The target is a YlxR domain-containing protein from Entomoplasmatales.

Target sequence: MENKHVVLRKDVSSNKMFPKLELIRIVKDKEGHIFIDQTRKANGRGVYIRPTLEALEKVKKTRALDRGLKTKVDEGIFDLLLEEIKNNWD

Starting nanobody binder, numbered sequentially along its chain: QVQLQESGGGLVQAGGSLRLSCAVSGIAVSSAENYWYRQAPGKQRELVAIILTSGGTLYADSAKGRFTISRDNTKNTVYLQMDNLKPEDTAVYYCNAYINSRDYWGQGTQVTVSS

A model of the two together, with the target as the first chain:
Amino acid sequence: MENKHVVLRKDVSSNKMFPKLELIRIVKDKEGHIFIDQTRKANGRGVYIRPTLEALEKVKKTRALDRGLKTKVDEGIFDLLLEEIKNNWD
Amino acid sequence: QVQLQESGGGLVQAGGSLRLSCAVSGIAVSSAENYWYRQAPGKQRELVAIILTSGGTLYADSAKGRFTISRDNTKNTVYLQMDNLKPEDTAVYYCNAYINSRDYWGQGTQVTVSS
Repeated sequence: MENKHVVLRKDVSSNKMFPKLELIRIVKDKEGHIFIDQTRKANGRGVYIRPTLEALEKVKKTRALDRGLKTKVDEGIFDLLLEEIKNNWD
Repeated sequence: QVQLQESGGGLVQAGGSLRLSCAVSGIAVSSAENYWYRQAPGKQRELVAIILTSGGTLYADSAKGRFTISRDNTKNTVYLQMDNLKPEDTAVYYCNAYINSRDYWGQGTQVTVSS
């Protein structure tokens, strides 16, 4: 019996690989809207981040979301990310 | 000139409480993200709590349910209320203000929790 293949994605806060299901996906759609993609299937440019305090601090101070999404991110995404971590990953 | 001064540290028995204060001058605390870090002897500095400009807060696992970060905009001061203290909380505590892509640090305050 073969083991199931685990899909990995890069956590932009650490640049390390983690199972996709352990990460938050943030997406920029073609209209430029940036949001938390809880389905992991939304169309657009996506980045992944670990759901931790340290990851939030790191991406905020390094601007990793700006680079990964190839746009200046609005500060409001960090409030959404904080609430996602607090409510759905704690 | 931005300055941060921590106070409120000291020696406390396990199970006790302390409130750390971080008096800020040179910027409005409401315009910054504020952080508390700590560093125990021989360990790397670790992040304890965040408060965003919006007022949203998030805590390290070691602090959840016991520590509360807050700020008073009229006193331009950031607080860390620490309850149910444990010997493992013994460290130097540092406040940080992050604004305009710059970090500003205090000098730290010692917290010592005896068993």

Every structure here, and every gain, loss or lack of change in binding, is a computational estimate rather than a measurement.

Round 1. Does Tyr35Leu/Gly56Arg reduce the binder's affinity for the target?

Result: Yes, predicted affinity falls sharply. The binder's Tyr35, in CDR1, rests against target Glu57 and Lys61, while Gly56, in CDR2, only grazes target Leu82. Leucine removes an aromatic ring and arginine adds bulk and charge, but the variant has no reliable bound structure to show which matters. The template, meaning the best design so far and the base for each round, remains the starting sequence.

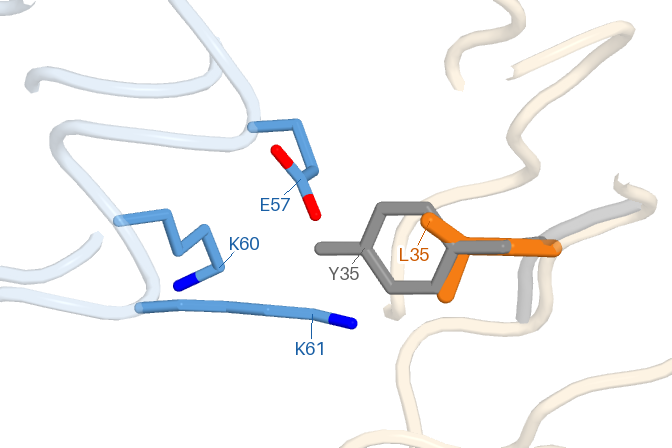
Tyr35Leu overlaid on the template's pose, with the old side chain gray, the new one orange, and target Glu57, Lys60 and Lys61 blue. Only one of the repeated predictions is pictured each time, with dashes for its possible hydrogen bonds; some don't hold up in repeat predictions, and the text doesn't count them.

Round 2. With Tyr98Arg, is binding to the target tightened or loosened?

Result: Greatly loosened, by the look of the prediction. Tyr98, in the binder's CDR3, lies against target Lys61. The arginine instead ends up near target Lys86, another positive charge, in a different binding pose. Repulsion from Lys61 may have upset the original arrangement, and the template keeps its tyrosine.

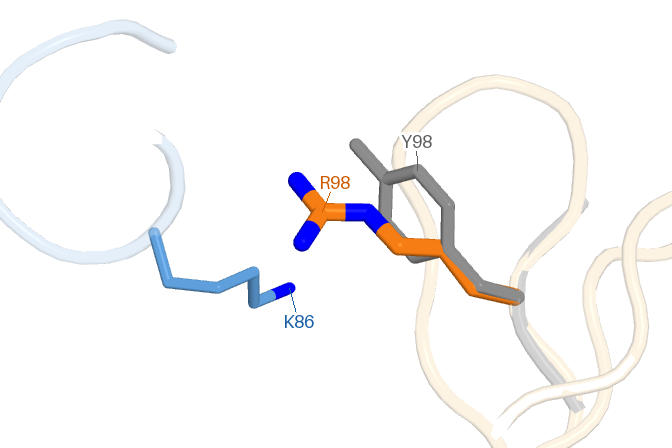
Tyr98Arg near target Lys86, with the old binder overlaid on the new pose.

Round 3. What does Tyr35Gln/Ile50Trp do to the binder's affinity for the target?

Result: Lowers it steeply, as computed. Glutamine replaces the ring that meets target Glu57 and Lys61, and tryptophan replaces a compact CDR2 side chain that touches target Leu53. No dependable complex emerges, so lost packing at one site and crowding at the other are only possibilities. Neither swap is kept.

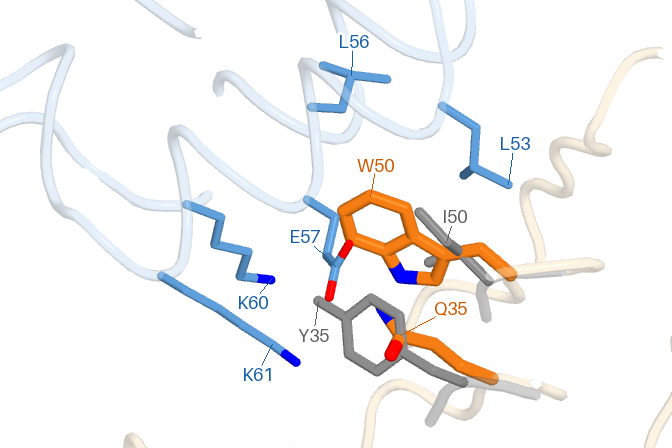
Tyr35Gln and Ile50Trp beside target Leu53, Leu56, Glu57, Lys60 and Lys61.

Round 4. Does Ile50Arg/Leu58Asp reduce the binder's affinity?

Result: Yes, modelled affinity drops a long way. The binder's Leu58, in CDR2, nestles among target Leu53, Leu82, Ile85 and Lys86, and Ile50 also meets Leu53. The variant cannot be placed with confidence. Burying charges against this mostly hydrophobic patch is probably costly, since they must shed water with little in return. The template stands.

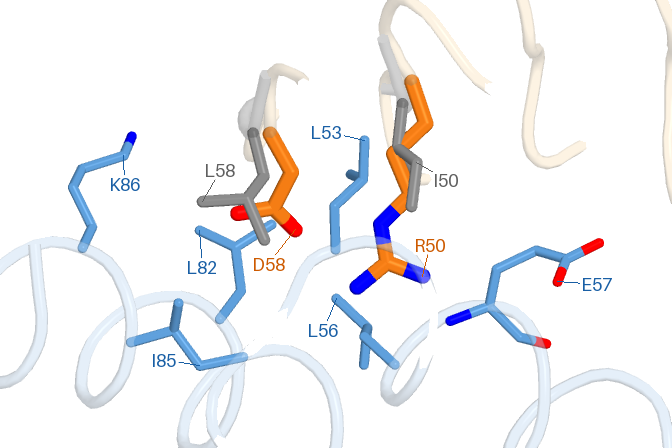
Ile50Arg and Leu58Asp overlaid on the template's pose, near target Leu53, Leu56, Leu82, Ile85 and Lys86.

Round 5. With Tyr35His/Leu52Val, is binding tightened or loosened?

Result: Much loosened, the prediction suggests. Histidine offers target Glu57 and Lys61 a smaller, more polar ring, and valine shortens a CDR2 side chain that reaches target Asp79 and Leu82. Both could leave gaps, although there is no trustworthy pose to confirm it. The pair is dropped.

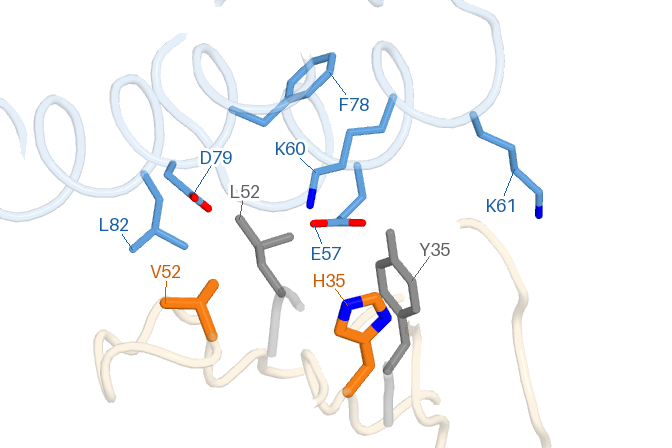
Tyr35His and Leu52Val with target Glu57, Lys61, Phe78, Asp79 and Leu82.

Round 6. What does Tyr35Trp/Ile50Arg do to affinity?

Result: Lowers it heavily in the prediction, and no clear binding mode survives. Tryptophan keeps binder position 35 aromatic but needs more room beside target Glu57 and Lys61, while arginine again brings a charge to target Leu53. Either could be responsible, so this says little about tryptophan alone. The template is unchanged.

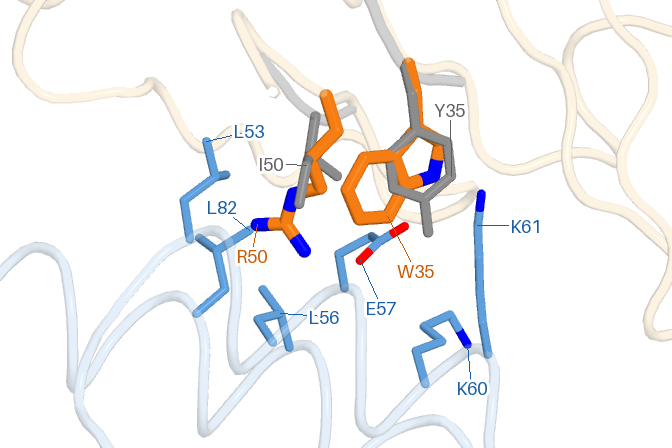
Tyr35Trp and Ile50Arg overlaid on the template's pose, near target Leu53, Leu56, Glu57 and Lys61.

Round 7. Does Gly56Tyr/Tyr59Phe reduce the binder's affinity?

Result: Yes, a large decrease is predicted. These CDR2 residues hardly meet the target: Gly56 brushes its Leu82, and Tyr59 its Leu53. Such light contacts do not explain the loss, and the variant's placement is uncertain. Perhaps the loop needs glycine's small size or backbone freedom, which would also fit round 1. Both swaps are discarded.

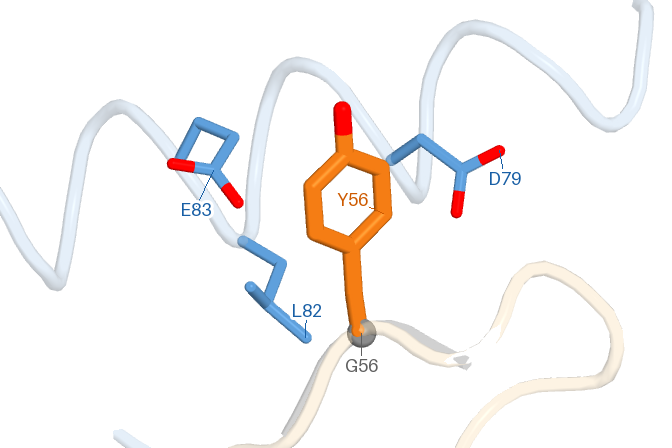
Gly56Tyr overlaid on the template's pose, near target Asp79, Leu82 and Glu83.

Round 8. With Leu58Gly/Tyr98Phe, is binding tightened or loosened?

Result: Loosened severely, as modelled, with no convincing complex. Glycine deletes the side chain that sits among target Leu53, Leu82, Ile85 and Lys86, whereas phenylalanine merely removes a hydroxyl from the ring beside target Lys61. The first is the more drastic change, but this round alone cannot separate them. The template stays.

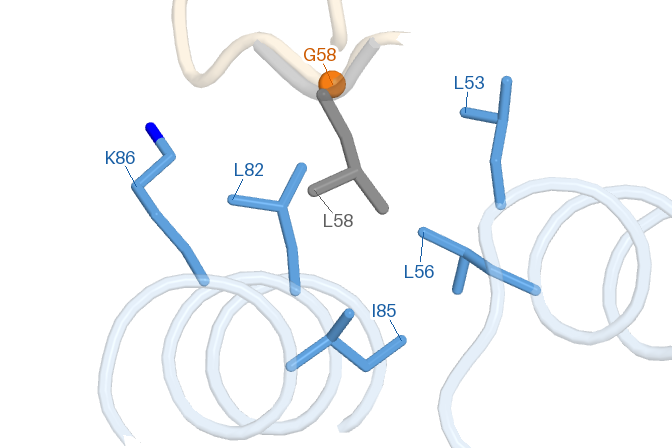
Leu58Gly overlaid on the template's pose, among target Leu53, Leu56, Leu82, Ile85 and Lys86.

Round 9. What does Tyr98Phe do to the binder's affinity?

Result: Raises it, according to the prediction. The ring still lies against target Lys61, and the binder's Ile50 now reaches target Leu56 as well as Leu53. Losing the hydroxyl may let the binder settle more snugly onto the hydrophobic patch. This variant becomes the template, and comparing it with round 8 points to Leu58Gly as the damaging swap there.

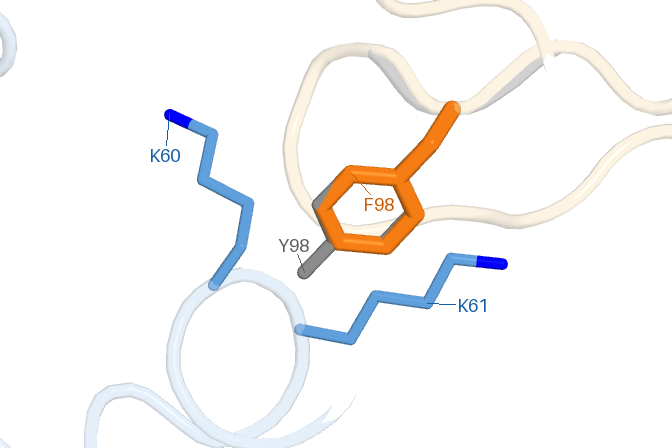
Tyr98Phe beside target Lys60 and Lys61.

Round 10. Does Asn34Met/Ile50Phe reduce the binder's affinity?

Result: Yes, computed affinity decreases. Binder position 34, in CDR1, has no lasting contact with the target before or after, and Phe50 touches target Leu53 and Leu56 just as isoleucine does. The contacts therefore leave the loss unexplained. The rigid ring may fit less well, or methionine may disturb the nanobody itself. Neither is carried forward.

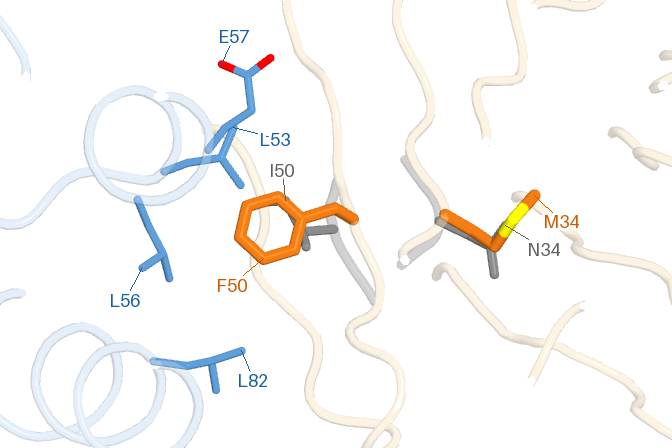
Asn34Met and Ile50Phe with target Leu53, Leu56, Glu57 and Leu82.

Round 11. With Ser54Thr/Phe98Tyr, is binding tightened or loosened?

Result: Loosened a great deal, by the look of the model. In CDR2, Thr54 keeps serine's hydrogen bond to target Asp79 and also presses against it. Tyr98 stays on target Lys61 and adds a hydrogen bond to its backbone, yet the binder's Ile50 loses target Leu56. Undoing round 9 probably accounts for part of the drop, and extra contacts evidently do not guarantee a better fit. The template keeps Ser54 and Phe98.

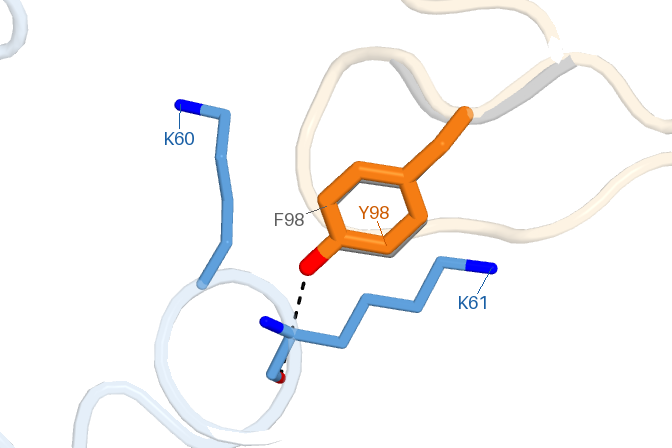
Phe98Tyr beside target Lys60 and Lys61.

Round 12. What does Phe98Tyr/Asp103Ala do to affinity?

Result: Lowers it sharply, as predicted. The binder's Asp103, in CDR3, touches target Lys61 and forms a salt bridge with it, and alanine does neither. Tyr98 still meets that lysine, but its return again coincides with Ile50 losing target Leu56. Both losses plausibly contribute, and the pair is set aside.

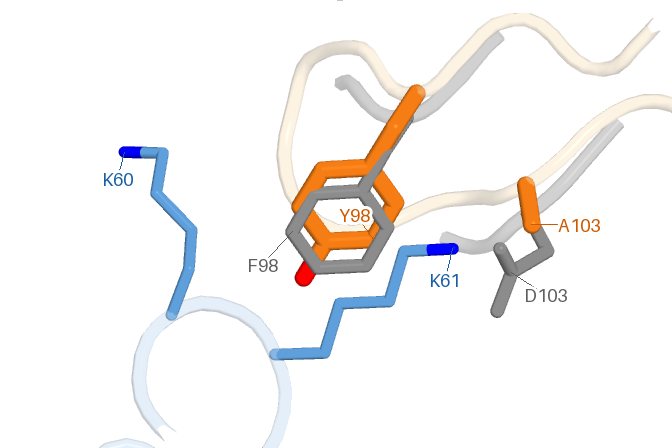
Phe98Tyr and Asp103Ala near target Lys60 and Lys61.

Round 13. Does Ile50Tyr/Phe98Glu reduce the binder's affinity?

Result: Yes, affinity is expected to fall steeply. Glutamate might look like a partner for target Lys61, but it gives up the ring's packing, and the binder's Asp103 already supplies a negative charge there. Tyrosine meanwhile brings bulk and a hydroxyl toward target Leu53 and Leu56. Without a reliable pose these remain guesses. The template holds.

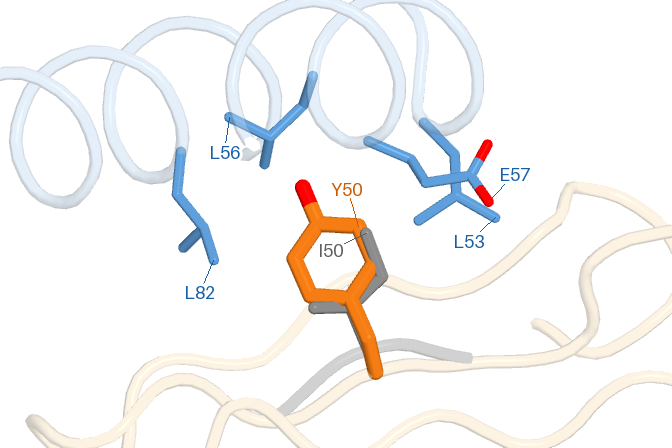
Ile50Tyr overlaid on the template's pose, near target Leu53, Leu56, Glu57 and Leu82.

Round 14. With Ser101Arg, is binding tightened or loosened?

Result: Seemingly neither, as predicted affinity stays about level. Ser101, in the binder's CDR3, makes no consistent contact, whereas arginine is long enough to lie against target Arg63. Arginines can stack their flat ends, but they also repel, and the two effects may cancel. The swap is not adopted in this round.

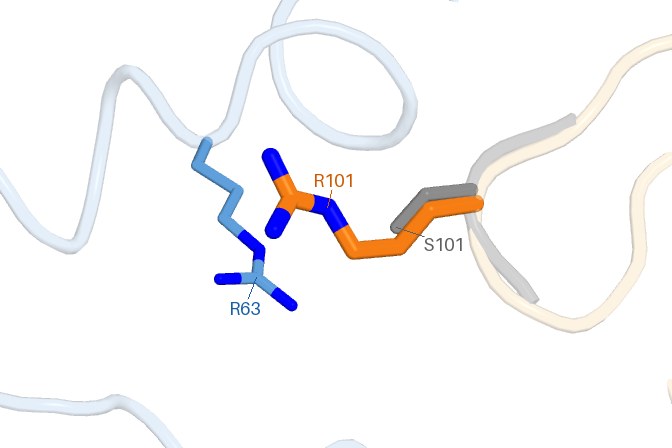
Ser101Arg beside target Arg63.

Round 15. What does Glu33Asp/Ser101Arg do to affinity?

Result: Raises it, as computed. In CDR1, Glu33 leans on target Lys60 and forms a salt bridge with it, but also lies near the negative target Glu75. The shorter aspartate gives up the packing, keeps the bridge and avoids that like charge. Arg101 again meets target Arg63 and now hydrogen bonds to the backbone of target Lys60 and Lys61, while the binder's Leu52 loses touch with target Asp79.

Since Ser101Arg alone changes little, Glu33Asp appears to make the difference, either directly or by helping the arginine settle. Both swaps join Phe98 in the template.

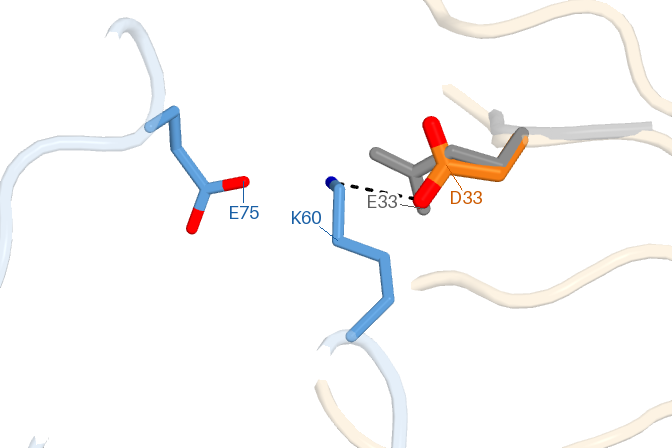
Glu33Asp with target Lys60 and Glu75.

Round 16. Does Asp103Tyr reduce the binder's affinity?

Result: Yes, modelled affinity plunges. Tyrosine only skims target Lys61, where aspartate provides both packing and a salt bridge. As a lone swap, this is cleaner evidence than round 12 that binder position 103 matters, most likely because the lysine needs a countercharge. Asp103 stays.

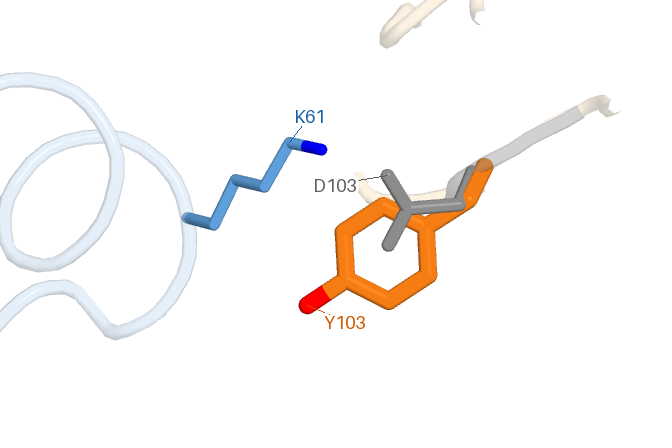
Asp103Tyr beside target Lys61.

Round 17. With Tyr35Lys/Arg101Trp, is binding tightened or loosened?

Result: Loosened, going by the prediction. Lys35 gains a salt bridge to target Glu57 but no longer rests on target Lys61. Trp101 still touches target Arg63, without arginine's backbone hydrogen bonds.

Elsewhere, the binder's framework Tyr37 loses its hydrogen bond to target Lys61, Ile50 loses target Leu56, and Asp103 comes near the like charge of target Glu57. Together these changes seem to outweigh both the new bridge and the parting of binder Asp61 from target Asp90. Neither swap is kept.

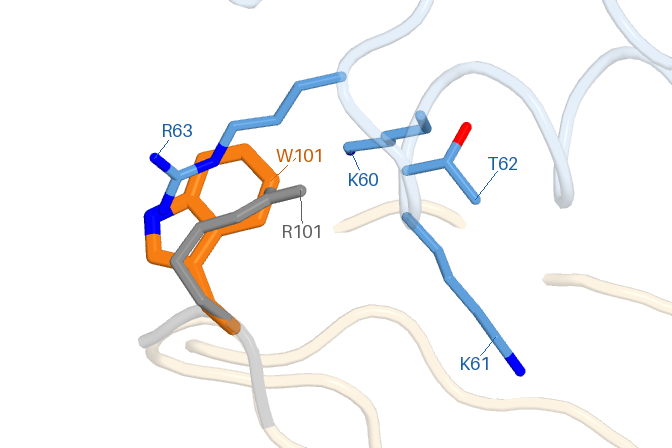
Arg101Trp with target Lys60, Lys61, Thr62 and Arg63.

Round 18. What does Arg101Phe do to affinity?

Result: Lowers it greatly in the model. Phenylalanine's ring cannot hydrogen bond to the backbone of target Lys60 and Lys61, and it turns up against target Lys70, Thr71 and Lys72 in a different pose. Missing bonds are probably only part of the reason, since serine and tryptophan lack them too, and the exposed ring may favor another placement. The template retains Arg101.

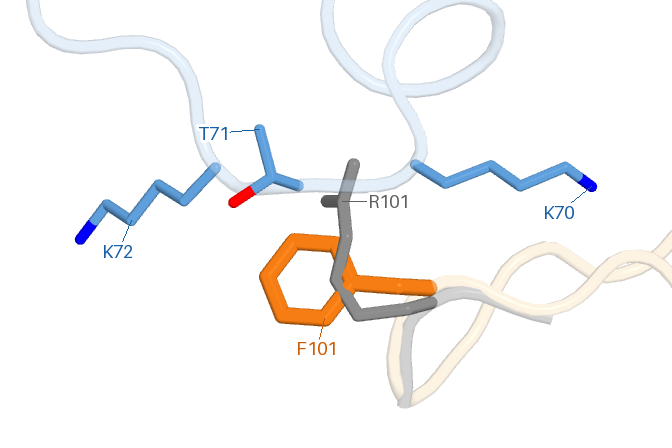
Arg101Phe near target Lys70, Thr71 and Lys72, with the old binder overlaid on the new pose.

Round 19. Does Thr57Lys reduce the binder's affinity?

Result: No, predicted affinity seems steady. Thr57, in CDR2, hydrogen bonds through its backbone to target Lys86, whereas the lysine only brushes target Leu82 and Lys86. That bond apparently contributes little, or its loss is offset in some way the contacts do not show. The template is left as it is.

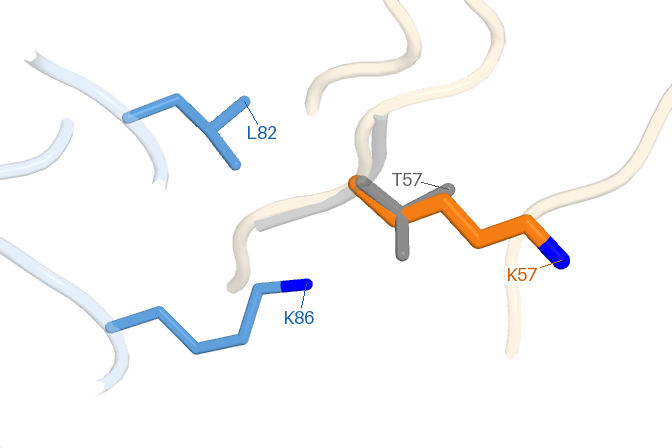
Thr57Lys near target Leu82 and Lys86.

The best design overall comes from round 15. It carries Glu33Asp/Tyr98Phe/Ser101Arg, has a confidently modelled interface, and is predicted to bind far better than the starting nanobody.

Final sequence: QVQLQESGGGLVQAGGSLRLSCAVSGIAVSSADNYWYRQAPGKQRELVAIILTSGGTLYADSAKGRFTISRDNTKNTVYLQMDNLKPEDTAVYYCNAFINRRDYWGQGTQVTVSS

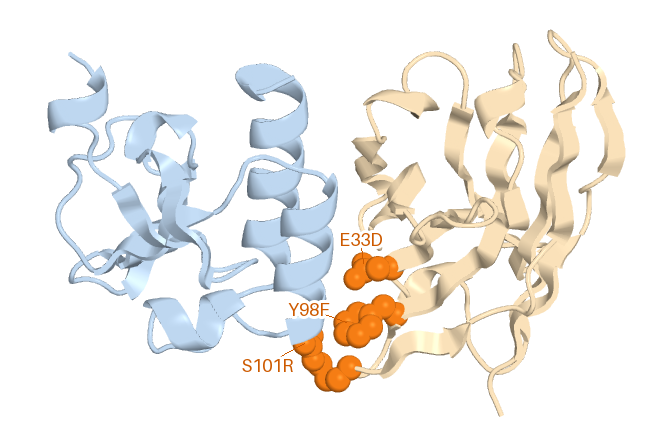
The final complex, with the target pale blue, the binder pale orange, and the side chains from Glu33Asp/Tyr98Phe/Ser101Arg as orange spheres.

So what does this target want from a binder? The predictions favor surrounding target Lys61 with complementary partners: aromatic rings at binder positions 35 and 98, with phenylalanine preferred at 98, and a negative charge at 103. The binder's Tyr37 and Asn96 add hydrogen bonds to that lysine, though neither is varied. Nearby, the favored combination is a short acid at 33, pairing with target Lys60 while avoiding target Glu75, and an arginine at 101 that reaches the target's backbone.

On the target's hydrophobic patch of Leu53, Leu56, Leu82 and Ile85, the predictions favor medium-sized aliphatic side chains, most clearly the binder's Leu58, alongside Ile50, Leu47 and Leu52. At the edge, binder Ser54 offers a hydrogen bond to target Asp79.

They disfavor stripping the side chain from binder position 58, putting arginine at 98, removing the acid at 103 and placing phenylalanine at 101. Replacing the binder's Tyr35, enlarging Gly56, and bringing charge or large rings to position 50 also look risky, although that evidence comes only from paired swaps.